The target is a putative pre-16S rRNA nuclease from Gammaproteobacteria, or possibly one domain of it, and the binder is a nanobody of 119 residues.

Target sequence: MGNIMTTILAIDYGQKKIGLAVGQMITQTAQPLDVIFIKGDFWLKINKIFKEWQPAAVVIGEPKLADDTPHPLEKLIESFIFELKKRYNVKIYRENEAFTSFEASQYHTGANYNKPVDAHAAAIILESWMRANHA

Starting nanobody: QVQLVESGGGLVQAGGSLRLSCAASGILSGISLTGWYRQAPGKERELVAGISTRYGDTYYADSVKGRFTISRDNAKNTVYLQMNSLKPEDTAVYYCAAWTRGDTDSDYWGQGTQVTVSS

A model of the two together, with the target as the first chain:
Amino acid sequence: MGNIMTTILAIDYGQKKIGLAVGQMITQTAQPLDVIFIKGDFWLKINKIFKEWQPAAVVIGEPKLADDTPHPLEKLIESFIFELKKRYNVKIYRENEAFTSFEASQYHTGANYNKPVDAHAAAIILESWMRANHA
Amino acid sequence: QVQLVESGGGLVQAGGSLRLSCAASGILSGISLTGWYRQAPGKERELVAGISTRYGDTYYADSVKGRFTISRDNAKNTVYLQMNSLKPEDTAVYYCAAWTRGDTDSDYWGQGTQVTVSS
């Protein structure tokens, strides 16, 4: 741990896939890494990423609605967080994601929310988190 | 500002049962998950069980499924771990942990309670 680089993994969580990015606290830079579908060999692919990058922590985008209404993905994200902690014993941080008025209205009408997910969004989440957590 | 206090640990014979308690105090509105870790001597800490504050869903490590049950008493702000059919390999210090929502929140930990299962 007390080495030259501290690698952080960021995840943009979606219903069918996740976007991944990695970053380094020293340089405060983040780069898109991959998009992984939540099916079949999902955990094998996650395990390969943890072995390769050995992240010191994970930053997960956590949806935030304009009111107190729970985001549809919150339950899935809680399950995912538990699984990550179980498998890797890794520190997890949450970074809030702002929703547009249109996206928020979809939850009030009961519509399914299908947020676009990609590795660039994960990199943006990570850069935002690093900015807030840098002295 | 969350304080977690574990209790209920002790010595028990294999095949026996024990119930751990985790009482939470402080500012609790931000807690999303509460759970239990354990750490045996010379081993890494491992997650054992968790429960969702909002949804009530429960989660378990494979090694304890069917033997351990996590539950919550909302009136007492207390999470329980009922441990049945205990085995010597369950011997560990058990830690209560809480995870919060938000962009800057950090995990909270109790001080731990010893569980020893004799054969």

The site centres on a target helix where charged residues (Glu74, Lys75, Glu78, Lys85, Lys86) surround the hydrophobic Ile81 and Phe82. Beside it lie loop residues Pro70, Asn89 and Lys91 and strand residues Glu62, Tyr93 and Arg94. Numbering is sequential along each chain and follows no antibody scheme.

Every structure and binding change here is a computer model's prediction, not a measurement. Each round makes one or more replacements in the nanobody and compares the result with the reference, the best design up to that point.

## Round 1: L33Y

Leu33, in the binder's CDR1, rests against target Glu78. In simulations of the complex, the L33Y variant is predicted to bind far less favorably than the reference, here the starting design. The model cannot place it with confidence, so its contacts are unknown. A rigid aromatic ring may be too bulky for the space leucine occupies beside the helix.

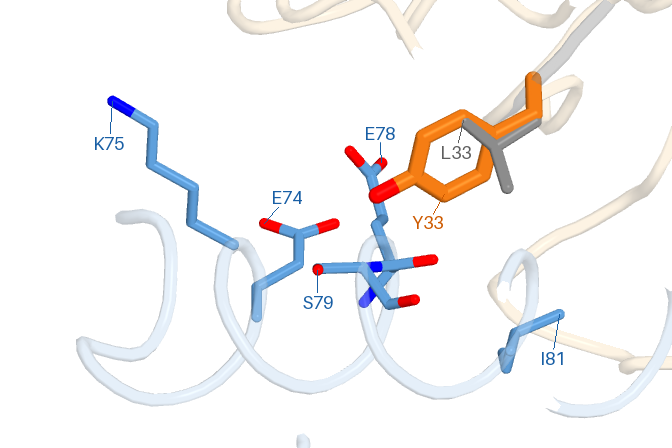
L33Y laid onto the reference pose near target Glu78 and Ile81, with the old side chain gray, the new one orange and target residues blue. In every panel, a dashed line is a polar contact in that particular model; the description keeps to bonds found in a majority of the models.

## Round 2: S32P, Y55F and S106G

Binder Ser32 (CDR1) hydrogen-bonds to target Arg94, and binder Ser106 (CDR3) grazes target Lys91. Binder Tyr55 (CDR2) lies along target Glu74, Lys75 and Glu78 and hydrogen-bonds to Glu74. The predicted call on the three replacements is much worse, and no reliable pose emerges. Each removes a hydroxyl, while proline stiffens a loop and glycine loosens one, but their effects cannot be separated.

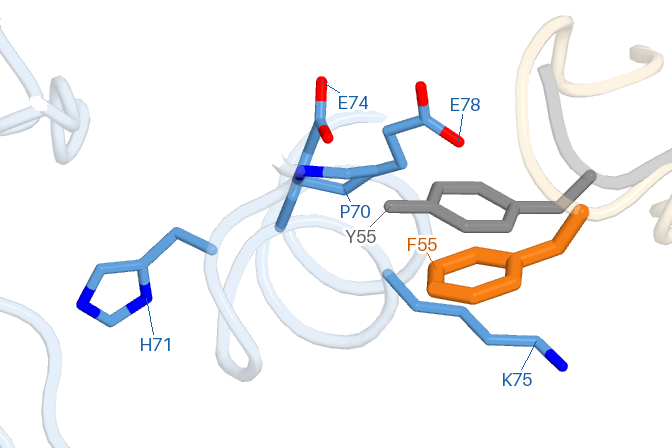
Y55F laid onto the reference pose beside target Glu74, Lys75 and Glu78.

## Round 3: R101Q

Arg101, in the binder's CDR3, forms a salt bridge with target Glu74. It would seem that R101Q leaves predicted affinity lower, with the binding geometry uncertain. Glutamine can hydrogen-bond but is shorter and neutral, so the likely cost is the loss of a positive charge facing an acidic part of the target.

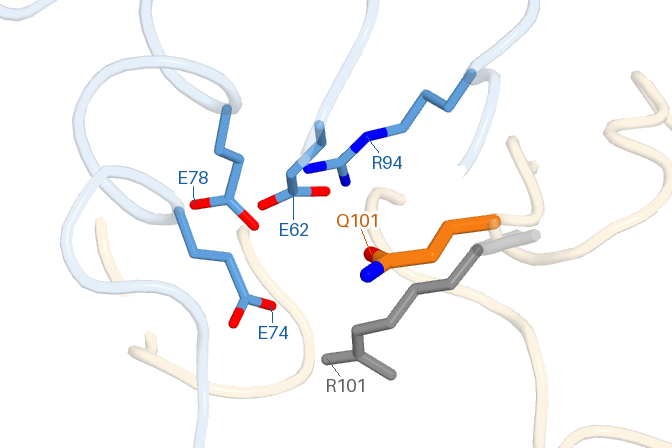
R101Q with target Glu62, Glu74, Glu78 and Arg94.

## Round 4: Y55A, Y59F and D103G

In the binder's CDR2, Tyr55 covers target Glu74, Lys75 and Glu78, and Tyr59 leans on target Ser79 and Phe82. Binder Asp103 (CDR3) touches target Glu95, which has the same charge. Predicted binding with these replacements worsens sharply, and the variant has no dependable pose. Losing the whole ring at position 55 is a plausible cause, though the other two changes may contribute.

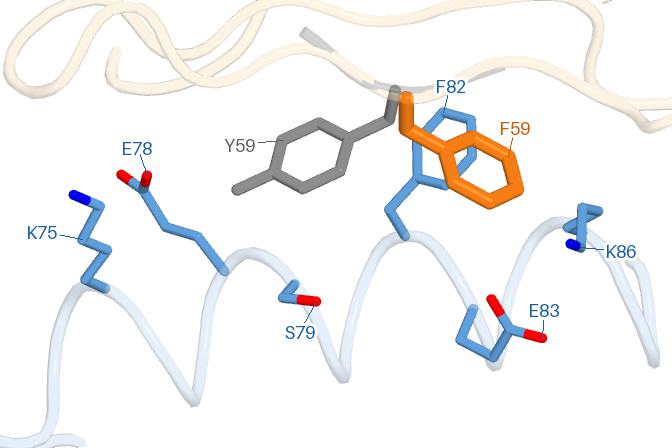
Y59F laid onto the reference pose near target Ser79 and Phe82.

## Round 5: S106R

Binder Ser106 sits at the edge of the interface, just brushing target Lys91. Of the two, the reference and the S106R variant, the better predicted binder is the variant. Arg106 makes no lasting contact with the target, so the contacts do not explain the gain. An indirect effect on the shape or charge of the aspartate-rich CDR3 is possible. S106R is carried forward into the new reference.

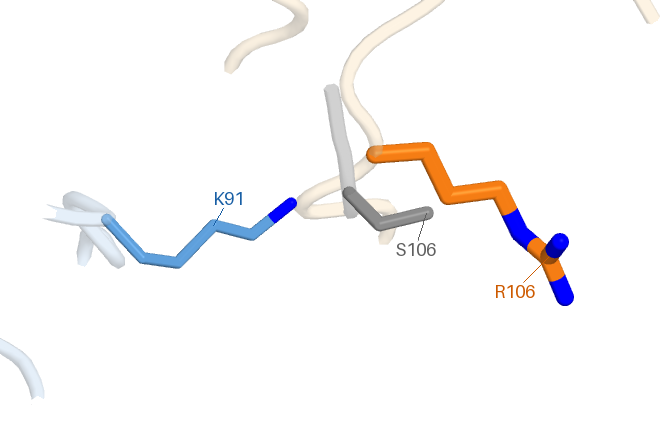
S106R beside target Lys91.

## Round 6: D57R

Asp57, in the binder's CDR2, forms a salt bridge with target Lys75. With D57R, computed affinity falls far below that of the reference, and the model finds no convincing arrangement of the complex. Reversing the charge probably turns an attraction to Lys75 into a repulsion, while also demanding room for a much longer side chain.

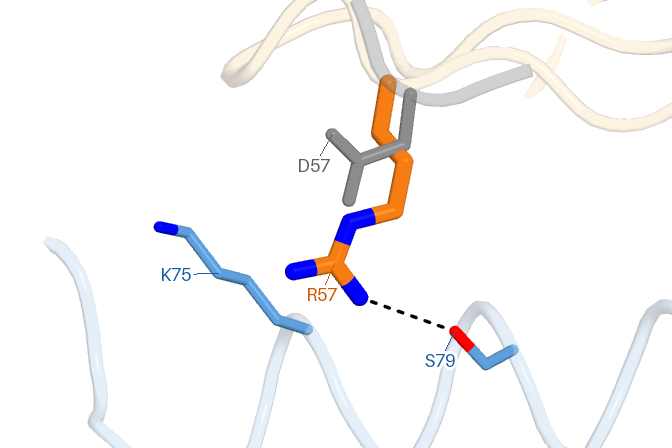
D57R near target Lys75 and Ser79.

## Round 7: D103S

In the current reference, binder Asp103 only skims target Asn96. In simulations, the D103S variant is predicted to bind more favorably than the reference. Binder Ser103 and its neighbour Gly102 both form backbone-to-backbone hydrogen bonds with target Arg94, and a further backbone hydrogen bond links Ser103 to target Trp129. A small neutral residue probably lets CDR3 settle against the strand, whereas aspartate brings negative charge near target Glu95. D103S joins S106R in the reference.

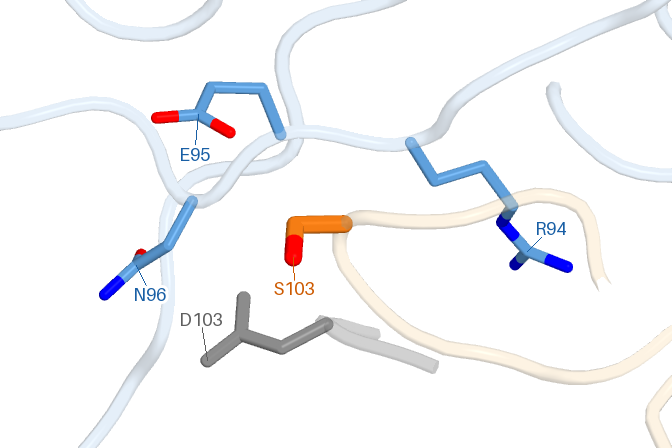
D103S with target Arg94, Glu95 and Asn96.

## Round 8: D57E

Binder Asp57 still pairs with target Lys75, and D57E keeps the charge while adding one methylene. The predicted call is worse. Glu57 retains the salt bridge and also lies against Lys75, so no lost contact accounts for the decline. The more flexible side chain may cost more to hold in place in this setting. The reference keeps Asp57.

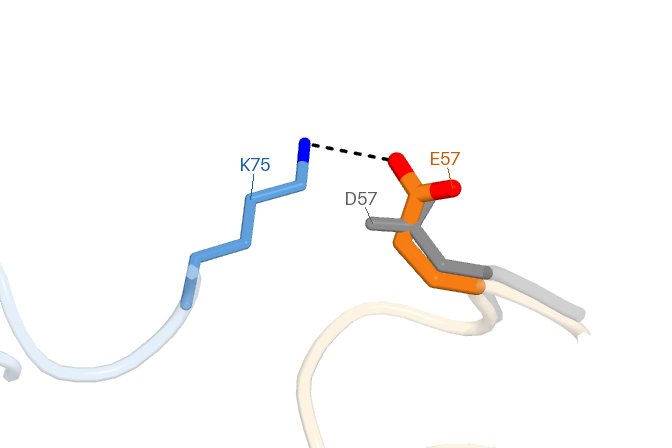
D57E facing target Lys75.

## Round 9: T34M

Thr34, in the binder's CDR1, has no persistent contact with the target. The model suggests that T34M leaves predicted affinity lower. Met34 makes no stable contact either, so the interface offers no explanation. Exchanging a short, branched residue for a long one may disturb the support beneath the binding loops.

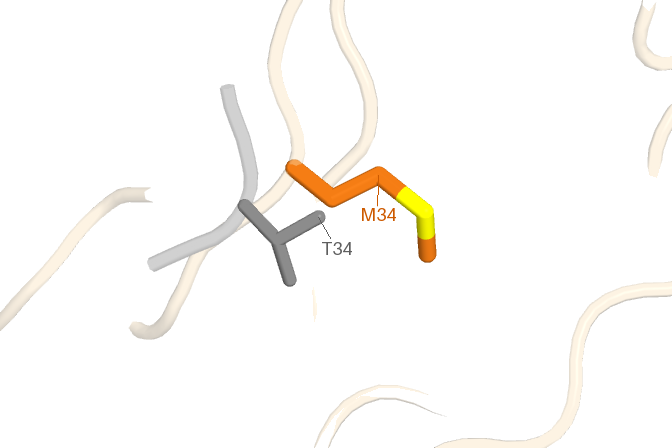
T34M, with no target residue close enough to be drawn.

## Round 10: S32Y, D57E and Y59T

Binder Ser32 hydrogen-bonds to target Arg94, binder Asp57 pairs with target Lys75, and binder Tyr59 rests on target Ser79 and Phe82. Predicted binding with the three replacements improves.

Tyr32 now lies against target Glu78, Ile81 and Arg94, Glu57 keeps the bridge to Lys75, and Thr59 still touches Phe82. Binder Leu33 gains contact with target Ile81 and Phe82. There are costs: binder Leu47 leaves target Phe82, binder Arg54 and Tyr55 lose their salt bridge and hydrogen bond to target Glu74, and binder Lys65 approaches the like-charged target Lys86.

The binder appears to shift, trading polar bonds for fuller coverage of the helix's hydrophobic patch. No single replacement can take the credit, and D57E alone was unfavorable. All three enter the reference.

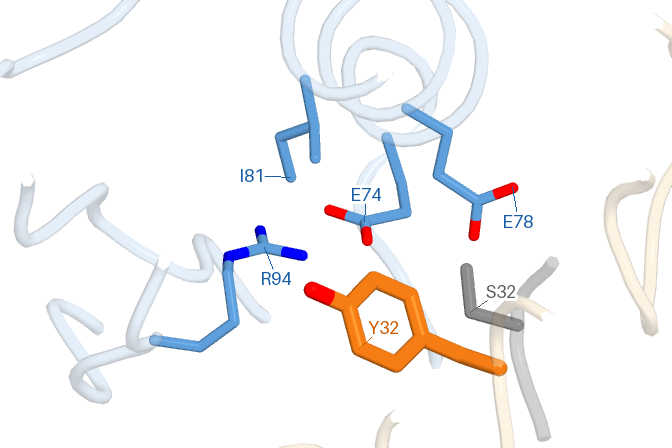
S32Y with target Glu74, Glu78, Ile81 and Arg94.

## Round 11: L33K

Binder Leu33 now nestles against target Glu78, Ile81 and Phe82. Between the reference and the L33K variant, the better predicted binder is the reference by a wide margin, and the variant's placement is unresolved. Lysine could in principle pair with Glu78, but it would probably bury a charge against two hydrophobic residues. Together with L33Y, this suggests that the position needs a nonpolar side chain of moderate size.

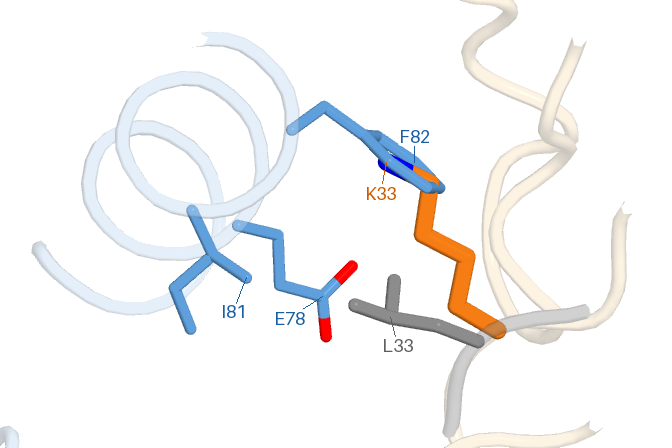
L33K laid onto the reference pose against target Glu78, Ile81 and Phe82.

## Round 12: W99Y

Trp99, in the binder's CDR3, lies against target Lys85. With W99Y, modelled affinity decreases relative to the reference. Tyr99 keeps that contact, so the difference may lie in its quality. Tryptophan's larger ring system offers more surface to lysine's hydrocarbon chain and generally interacts more strongly with a positive charge.

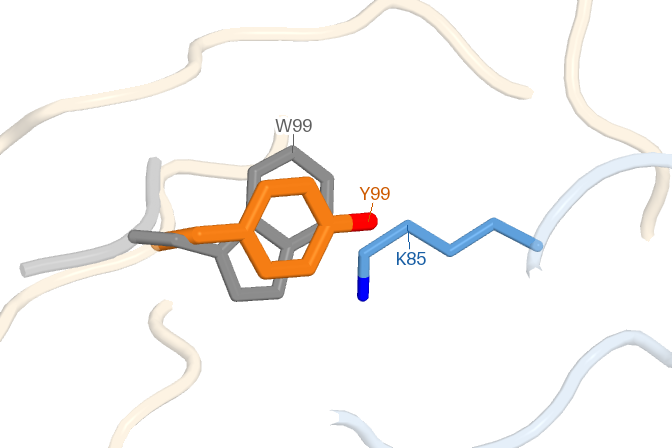
W99Y beside target Lys85.

## Round 13: Y55N, E57M and S103Y

Binder Tyr55 spans target Glu74, Lys75 and Glu78, and binder Glu57 bridges to Lys75. Binder Ser103 at this stage only lightly touches target Arg94 and Asn133. In simulations, the triple variant is predicted to bind far less favorably than the reference and adopts no trustworthy pose. It loses a ring and a negative charge in CDR2 and adds bulk to CDR3, and any of these could be responsible.

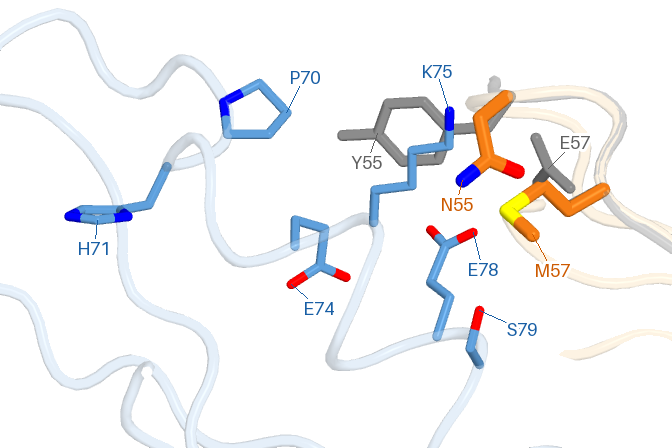
Y55N and E57M laid onto the reference pose near target Glu74, Lys75 and Glu78.

## Round 14: T59I

Binder Thr59 touches target Phe82, and T59I makes it larger and fully nonpolar. The computed call is worse. Ile59 reaches target Glu83 and Lys86 as well as Phe82, and binder Asp62 gains a salt bridge with Lys86, so added contacts do not translate into a better prediction. The cause is unclear, although isoleucine may shield those charged residues from water without offering them a polar partner.

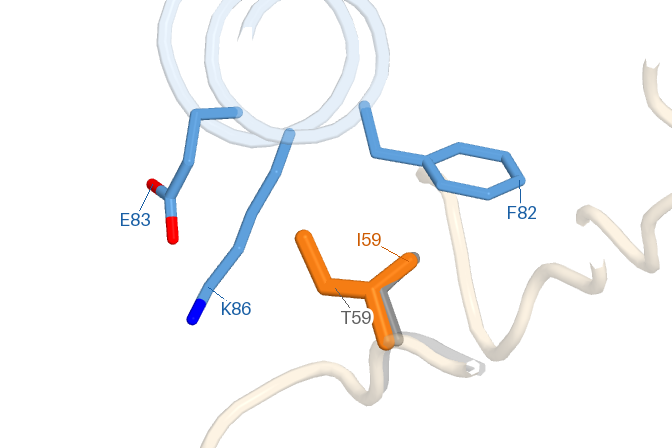
T59I with target Phe82, Glu83 and Lys86.

## Round 15: Y55R

Binder Tyr55 lies across target Glu74, Lys75 and Glu78, now without its original hydrogen bond. It would seem that Y55R leaves predicted affinity much lower, and the model cannot settle on a pose. Despite the two glutamates nearby, arginine would also face Lys75 and may fit this surface less well than a tyrosine ring. Every variant lacking Tyr55 fares far worse, though only this one isolates the position.

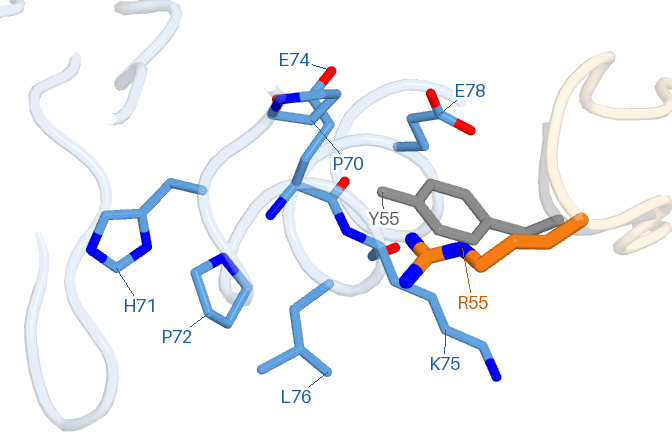
Y55R laid onto the reference pose among target Pro70, Glu74, Lys75 and Glu78.

## The best design

The best design is the reference from round 10, carrying S32Y, D57E, Y59T, D103S and S106R. It is predicted to bind far better than the starting nanobody, with moderate confidence in the modelled interface.

Final nanobody: QVQLVESGGGLVQAGGSLRLSCAASGILSGIYLTGWYRQAPGKERELVAGISTRYGETTYADSVKGRFTISRDNAKNTVYLQMNSLKPEDTAVYYCAAWTRGSTDRDYWGQGTQVTVSS

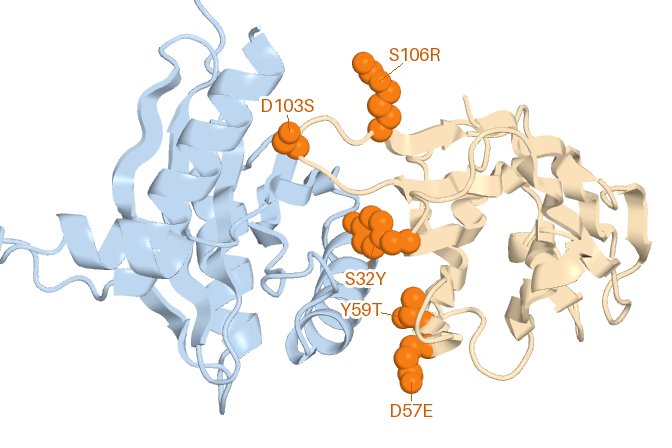
The whole final complex, with the target pale blue, the binder pale orange and side chains that differ from the start as orange spheres.

## What the predictions favor

On the target helix, the predictions favor covering Glu78, Ile81 and Phe82 with a medium-sized aliphatic residue, leucine, at binder position 33. Binder Tyr32 and Thr59 flank it, though they are supported only as a set with Glu57. Binder position 55 favors tyrosine across target Glu74, Lys75 and Glu78. Position 57 favors an acid facing target Lys75, with the better length apparently depending on its neighbours. Position 99 favors tryptophan over tyrosine against target Lys85.

Along the target strand, the predictions favor small, neutral serine at binder position 103 and a positive charge at 101, where arginine finally pairs with target Glu62 and touches Arg94. Binder Asp107 bridges to target Lys91, and binder Ser52 hydrogen-bonds to target Glu78, but neither is varied. Binder Arg106 and Thr34 are preferred without any steady contact.

The predictions argue against aromatic bulk or positive charge at binder position 33, arginine at 55 or 57, methionine at 34 and isoleucine at 59. They also caution against judging a replacement by its added contacts alone, or assuming that its effect in isolation holds in combination.